The nanobody covered a patch on an anti-sigma factor antagonist from Streptosporangiaceae, made up of the target's N-terminal strand and loop, the strands beside them, and one face of its C-terminal helix. All structures and binding effects described here were predicted by computation, and none was measured in a laboratory.

Target sequence: MRHQHLPGLSLIALAGEIDRTTSAQLADYVARVRRAGDHVVFDLTELRFLDSSGLRVLLMCAQACAAEGVQVHLAGARAAPARLLTTTGLGGHLPVHAEVEQAITAAVTQGG

Starting nanobody: QVQLVESGGGLVQAGGSLRLSCAASGYIFGHSIMGWFRQAPGKEREGVAAMLSRSGVTLYADSVKGRFTISRDKGKNTVYLQMDSLKPEDTATYYCAANNLVTARNTYEHWGQGTQVTVSS

Predicted starting complex, target first:
């Protein structure tokens, strides 16, 4: 996991597998690196696996962001993570983008 | 090798303006963002303004929105920060940075040495 703070936005890049054995580590990482009042973009480009426990972490982050008037965006999901997002209908609840730059653009245009 | 050189810092009265410049020398191909960060004594470094290289989309911290404007020259080798309506709270060392957008596999960044901006009341 890696992150980058941009003005008004936190970019969090995920890789490998997020499941029941790793989702607590993701939750701790997000809590440590997220800044209050920032939009959040999760880059899922290198994520190979995501299950309901990992999805719950993303949704909890979205609830925290919503309380601050900002949004969570998902970008670059492929293969199994993309199928999970489609199967759960999460794409109807969180903005999903093909690429990270599209997610950043959407985040900065919604504030205005 | 990439070098970033900031200029334009100084002392200014509250309500005044400054224009910072960041001249990039060397090869910066592959960087997807250029921008400005600042650090005041006793505080963490924060992003001020940034521009995505391909689209030209700009990002601003809420604290500077409407007062600061990031831009670049036609050659795309120089990035500017126009700072208007300056406040004492803007006092900081300002750093230019050229970065890729972080990925799980790849992080690449260059930083300038910083230029001091001091805003007096």
């Amino acid at each position: 996991m890696r992150h980058q703070h941009l003005p008004g936005l936190s970019l969090i890049a995920l890789a490998g597998e997020i499941d029941r054995t790793t989702s607590a580590q993701l939750a701790d990482y997000v809590a440590r690196v997220r800044r209050a009042g920032d939009h959040v973009v999760f880059d899922l480009t290198e994520l190979r696996f995501l299950d309901s426990s990992g999805l719950r972490v993303l949704l909890m982050c979205a609830q925290a962001c919503a309380a601050e008037g900002v949004q969570v965006h998902l970008a670059g999901a492929r293969a199994a993570p993309a199928r999970l997002l489609t199967t759960t209908g999460l794409g109807g609840h969180l903005p999903v983008h093909a690429e990270v730059e599209q997610a950043i653009t959407a985040a900065v245009t919604q504030g205005g | 090798q990439v070098q970033l050189v900031e200029s334009g810092g100084g002392l200014v009265q509250a309500g005044g303006s400054l224009r910072l410049s960041c001249a990039a020398s060397g090869y910066i191909f592959g960087h997807s963002i250029m921008g400005w960060f600042r650090q005041a004594p006793g505080k963490e470094r924060e992003g001020v303004a940034a521009m995505l290289s391909r689209s030209g989309v700009t990002l601003y911290a809420d604290s500077v929105k409407g007062r600061f404007t990031i831009s670049r020259d036609k050659g795309k080798n120089t990035v500017y920060l126009q700072m208007d309506s300056l406040k004492p709270e803007d006092t900081a060392t300002y750093y230019c940075a050229a970065n890729n957008l972080v990925t799980a596999r790849n992080t690449y960044e260059h930083w300038g040495q910083g230029t001091q901006v001091t805003v007096s009341s």

Residues are numbered sequentially along each chain, with no antibody scheme. At the start, the nanobody's CDR3 ran along target residues R2 to Q4, while its CDR2 lay against target L6, P7 and the helix. Every substitution was made in the nanobody, on the best design so far, called the template.

The first mutant, N100R/L101I/A104L/T107I, altered CDR3. N100 had made a backbone hydrogen bond to target Q4, L101 had rested on target L11, E101 and I104, and both A104 and T107 had hydrogen-bonded to target R2. Predicted affinity was far lower. Those bonds vanished, I101 only grazed the helix, and the unchanged V102 lost target Q4. The loop had probably come away from the strand.

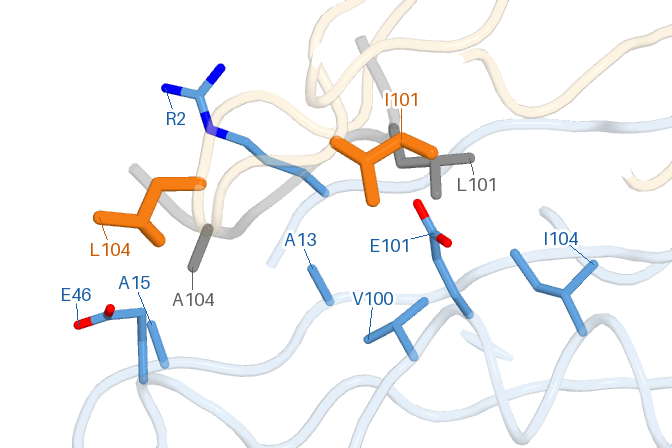
L101I and A104L near target R2, E46, E101 and I104, with old side chains in gray, new ones in orange and target residues in blue. Here and below, any dashes link polar atoms that lie close in one sampled model; some don't hold up in repeat predictions, and the text doesn't count them.

In L101N/V102L/T103V/A104N, the substitutions included the nonpolar pair L101 and V102. V102 had touched target R2, H3, Q4 and L11, with a backbone hydrogen bond to Q4. This mutant was predicted to bind much worse. The nanobody shifted, N101 found no steady partner, and L102 merely brushed target V100 and E101. A polar asparagine may have been a poor match for the greasy surface that L101 had covered.

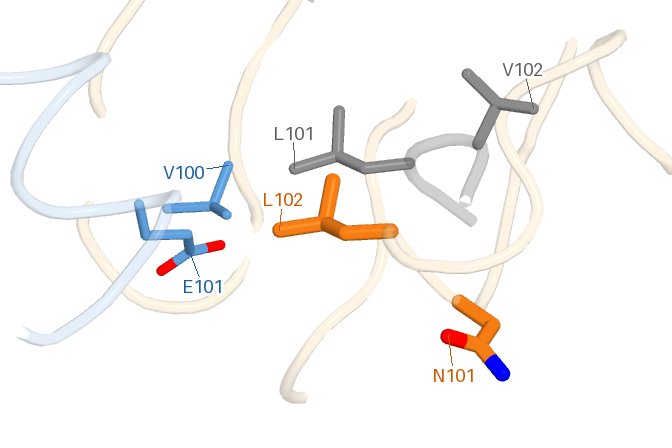
V102L and L101N near target V100 and E101, with the old binder laid onto the new pose.

L52W/N100S/R105S replaced a CDR2 leucine lying against target E101, the asparagine bonded to target Q4, and an arginine that formed a salt bridge with target E46. The predicted effect was strongly negative. No reliable binding arrangement emerged, so contacts could not explain the result, though tryptophan might have been too bulky beside the helix.

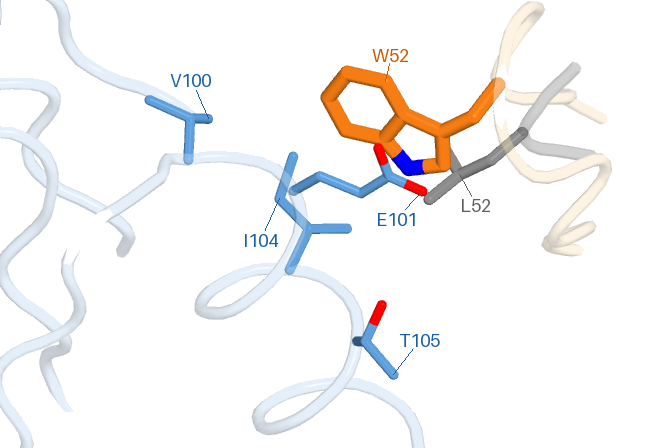
L52W beside target V100, E101, I104 and T105.

Next came N99T/L101F/R105Y/T107D. N99 had only skimmed target Q4, while L101, R105 and T107 had engaged the target's helix, E46 and R2, respectively. Predicted affinity decreased. F101 kept the leucine's partners, and Y105 spread across the N-terminal strand and hydrogen-bonded to target D43. However, N100 and V102 lost their backbone bonds to target Q4, and the tyrosine's new contacts apparently did not make up for the losses.

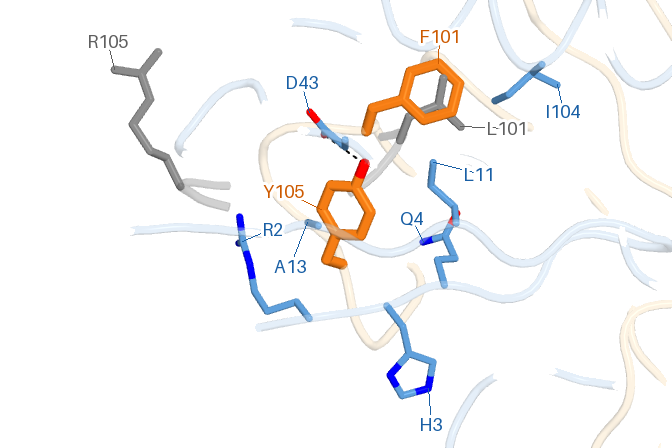
R105Y and L101F near target Q4, L11, D43 and I104, with the old binder laid onto the new pose.

S32P/A50Y/L59F/V102Y touched all three CDRs. S32 had grazed target E101, A50 had sat on target P7, L59 had bridged target L6, P7, I104 and V108, and V102 had held the strand. The combination was expected to hurt badly. Y50 and F59 still covered the loop, but the nanobody moved and Y102 ended up on target V100. Despite new CDR2 bonds to the helix, the added rings seemed to have pushed CDR3 out of place.

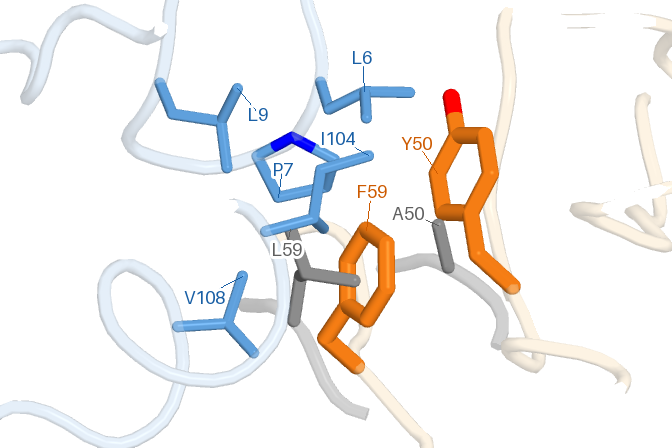
L59F and A50Y against target L6, P7, I104 and V108.

With T58G/N99E/T107Q, the changes fell on T58, in slight contact with target V108, N99, close to target Q4, and T107, bonded to target R2. Predicted affinity dropped steeply. The new glutamate hydrogen-bonded to target Q4, but Q107 touched nothing steadily, and N100, L101 and V102 each lost a contact. One polar gain was probably too little to offset a loosened CDR3.

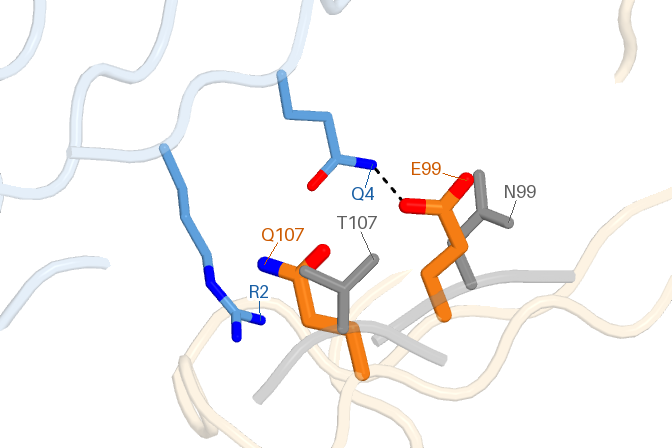
N99E and T107Q near target R2 and Q4.

V102L/T103S/A104S/N106D changed the strand-gripping valine, A104, which had contacted target R2, A15 and E46, and two residues that only brushed the target around R2. The mutant was predicted to bind better and became the template. L102 kept the valine's contacts, reached target A13 and added a backbone bond to target R2. S104 and D106 had no steady partners, and T107 lost its bond. The longer leucine plausibly filled the surface over target L11 and A13 more fully, although its effect was not isolated. It had also appeared in the displaced mutant carrying L101N, so it likely depended on its neighbors.

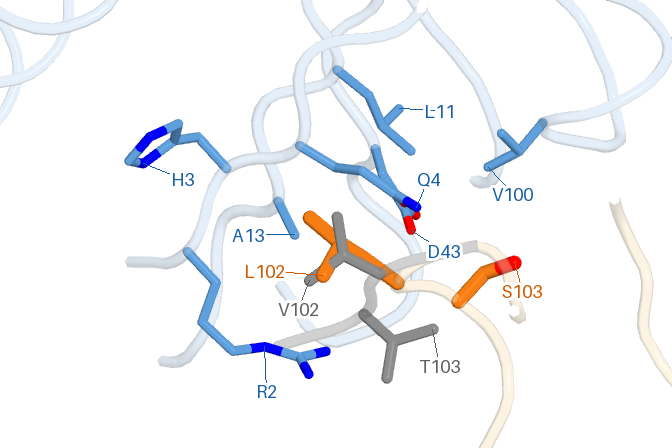
V102L and T103S near target R2, Q4, L11, A13 and D43.

On this template, I33Y/L59K/L101F/L102N replaced I33, which lay on target L6, and the three leucines covering the target's loop, helix and strand. Predicted affinity was much lower. The mutant had no dependable pose to inspect, but putting lysine and asparagine against largely nonpolar surfaces was a plausible cause.

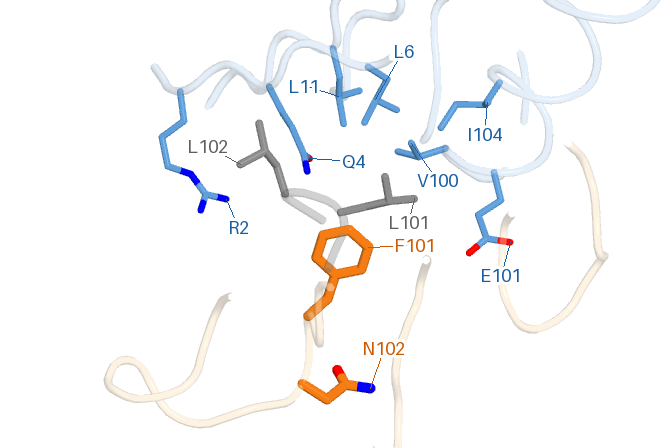
L101F and L102N near target Q4, L11 and I104, with the mutant laid onto the template's pose.

I33M/A50E/L102Q/S103Y changed the residues on target L6, P7 and the strand, along with a serine that grazed target D43 and V100. A large negative effect was predicted. Again, no convincing complex formed. Burying a glutamate against proline would be costly, as might placing glutamine over target L11, but the causes could not be separated.

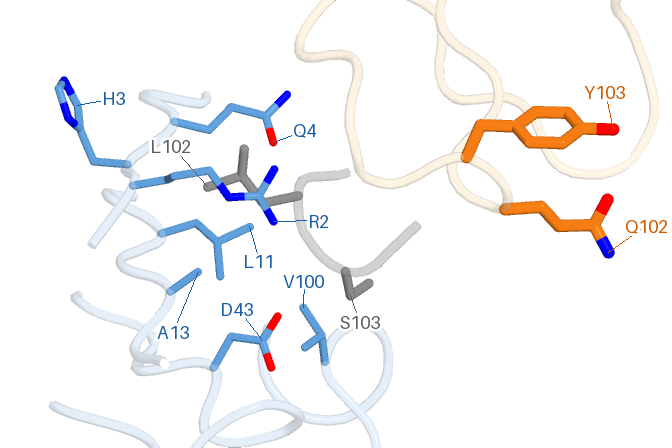
L102Q and S103Y near target Q4, L11, D43 and V100, with the mutant laid onto the template's pose.

Another mutant was R54H/L59F/N100R/L102D. In the template, R54 formed salt bridges with target E99 and E101, N100 only skimmed target Q4, and L59 and L102 sat on the loop and strand. It was predicted to bind worse. F59 retained the leucine's contacts and added target L9, but H54 lost the salt bridges, and neither R100 nor D102 held the target. Aspartate probably suited the nonpolar site poorly, especially with the acidic target D43 nearby.

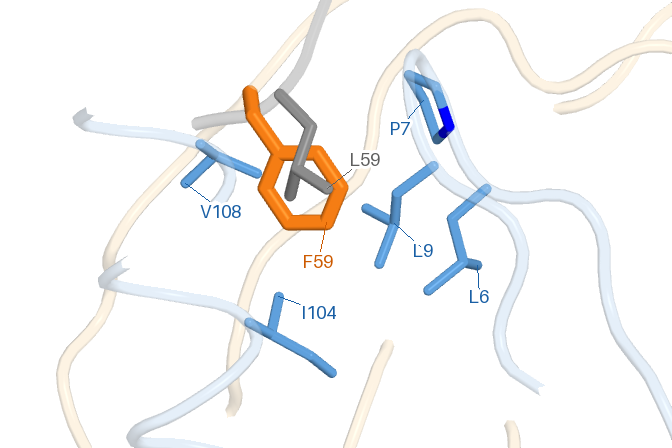
L59F among target L6, P7, L9, I104 and V108.

I33F/L101S/L102V altered the contact with target L6 and shortened both CDR3 leucines, which had covered target L11 and its surroundings. These substitutions were expected to hurt severely. F33 reached target Q4 as well as L6, but the nanobody shifted, S101 left the helix, and V102 left the strand. Since valine had held that strand in the starting design, serine at 101 or the larger residue at 33 was the likelier cause.

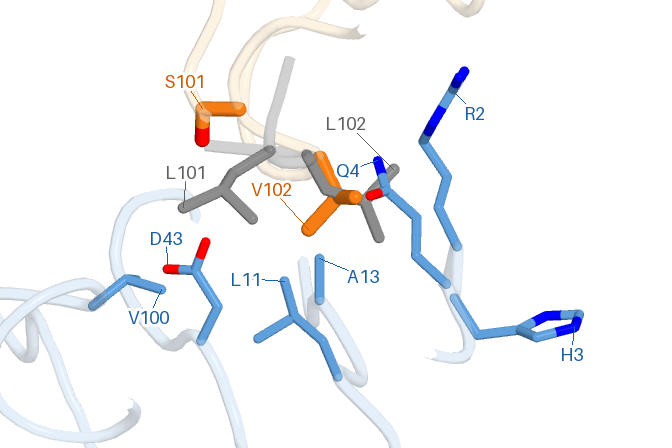
L102V and L101S near target R2, Q4, L11, D43 and V100.

M34I/V57T/L102V/T107S combined the same leucine-to-valine change with one at V57, which rested on target T105. M34 and T107 had no steady contacts. Predicted affinity was about the same, and the template was kept. T57, similar to valine in shape but carrying a hydroxyl, hydrogen-bonded to target T105. V102 kept its backbone bonds but lost target H3 and A13, so small gains and losses may have canceled.

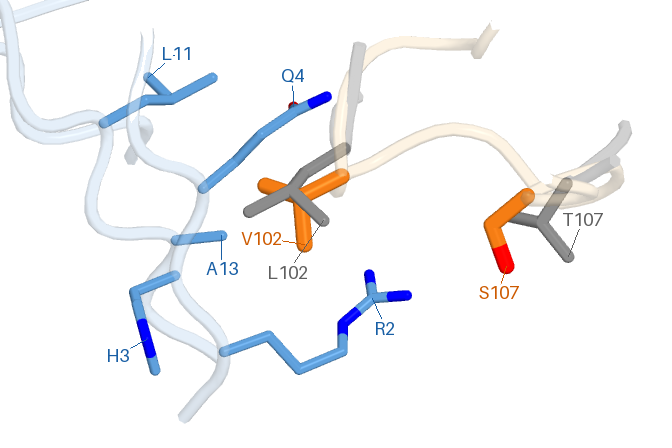
L102V and T107S near target R2, H3, Q4, L11 and A13.

V57T/T58L/L102V/E109D again changed the residues on target T105 and the strand, plus T58, at the edge of target V108, and E109, which had no steady partner. Here predicted affinity was lower. T57 made the same hydrogen bond, but V102 lost hold of the target altogether. Valine thus appeared to be a less dependable anchor, holding in some sequence contexts and slipping in others.

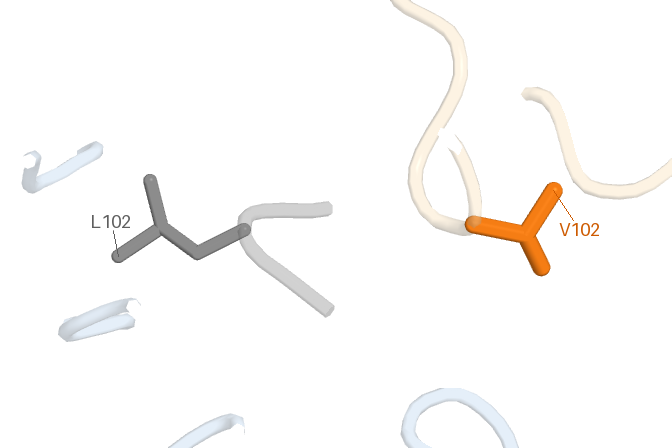
L102V with the old binder laid onto the new pose and no target residue close enough to draw.

V57T/T58L/N99L repeated those CDR2 changes beside target T105 and V108, left L102 alone, and replaced N99, by then without a steady contact. Predicted affinity increased, and all three substitutions were carried forward. T57 bonded to target T105, and framework R45 regained a backbone bond to target R35, while L58 and L99 only grazed the target. The threonine's bond may have paid off because the strand anchor remained intact, though the leucines could also have contributed.

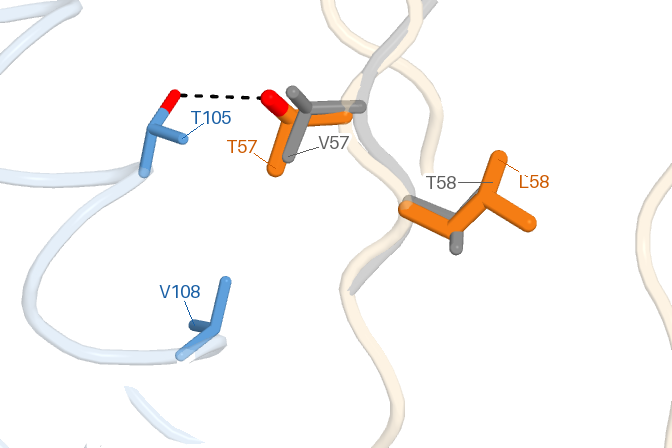
V57T and T58L beside target T105 and V108.

M34V/S53T/R105P/E109D involved only residues with no steady target contact, since R105 no longer paired with target E46. The predicted effect was positive, making this the new template. None of the new side chains gained a partner, and L102 even lost its backbone bond to target Q4, so contacts did not explain the gain. Proline might have stiffened CDR3 in a useful shape.

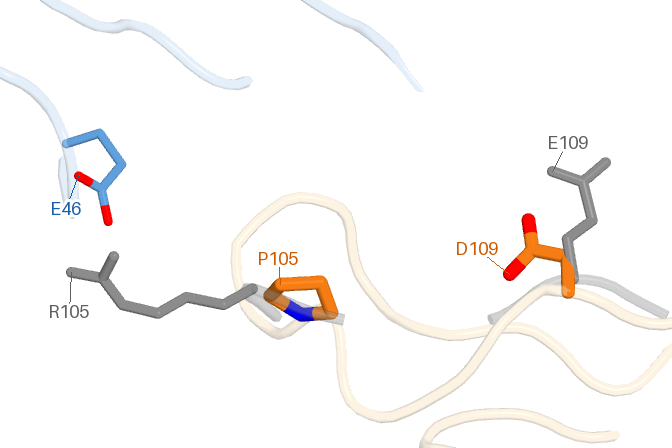
R105P and E109D, shown with target E46.

I33V/L52V/R54Y/L102F changed I33 on target L6, L52 on target E101 and I104, R54, now just brushing target E101, and L102 on the strand. The mutant was predicted to bind far worse. F102 covered the same residues as leucine but lacked its backbone bond to target R2. V52 no longer reached target I104, and L101 lost the helix too. A larger residue at 102 and a shorter one at 52 may together have upset the fit.

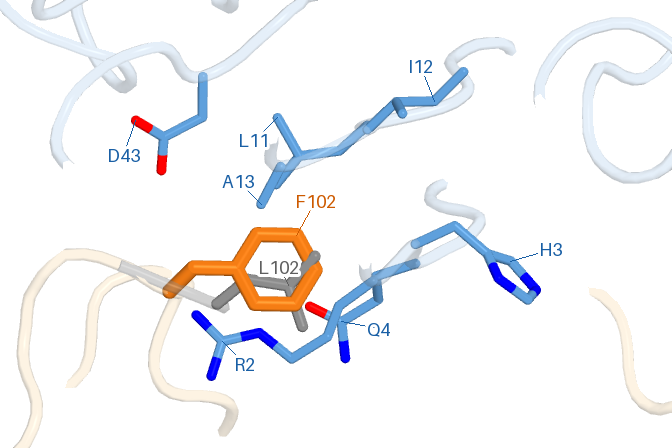
L102F against target R2, H3, Q4, L11 and A13.

The best design overall therefore carried M34V/S53T/V57T/T58L/N99L/V102L/T103S/A104S/R105P/N106D/E109D. Its predicted affinity was far higher than that of the starting nanobody, and its interface was modelled with confidence.

Final nanobody: QVQLVESGGGLVQAGGSLRLSCAASGYIFGHSIVGWFRQAPGKEREGVAAMLTRSGTLLYADSVKGRFTISRDKGKNTVYLQMDSLKPEDTATYYCAALNLLSSPDTYDHWGQGTQVTVSS

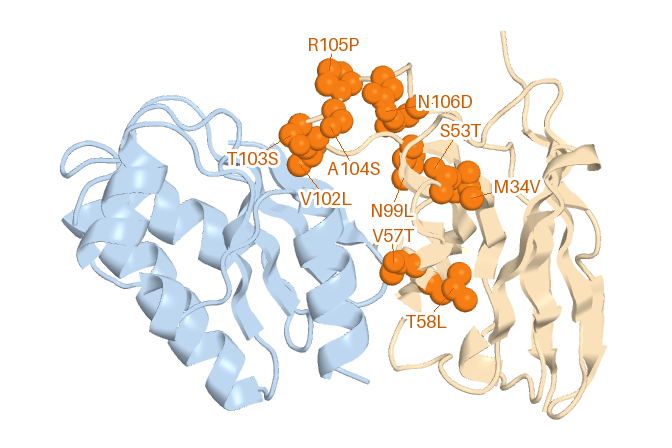
The final complex, with the target in pale blue, the nanobody in pale orange and side chains that differ from the start as orange spheres.

For this target, the predictions favored medium-sized nonpolar side chains at the center of the interface. Nanobody L102 covered target R2 to Q4, L11 and A13, with backbone bonds from CDR3 securing the strand. Nanobody L101 and L52 lay against target E101 and I104, L59 bridged the target's loop and helix, and I33 and the small A50 covered target L6 and P7. Polar partners suited the rim, where nanobody T57 bonded to target T105, S103 to target D43, and framework E44 and R45 to target R35.

The predictions disfavored mutants with polar or charged residues at nanobody positions 50, 59, 101 or 102, and no mutant with an aromatic ring at those positions improved on its template. Because substitutions always came in groups, these were patterns rather than individual verdicts. The most consistent one was to avoid adding contacts at the price of CDR3's hold on the target's N-terminal strand.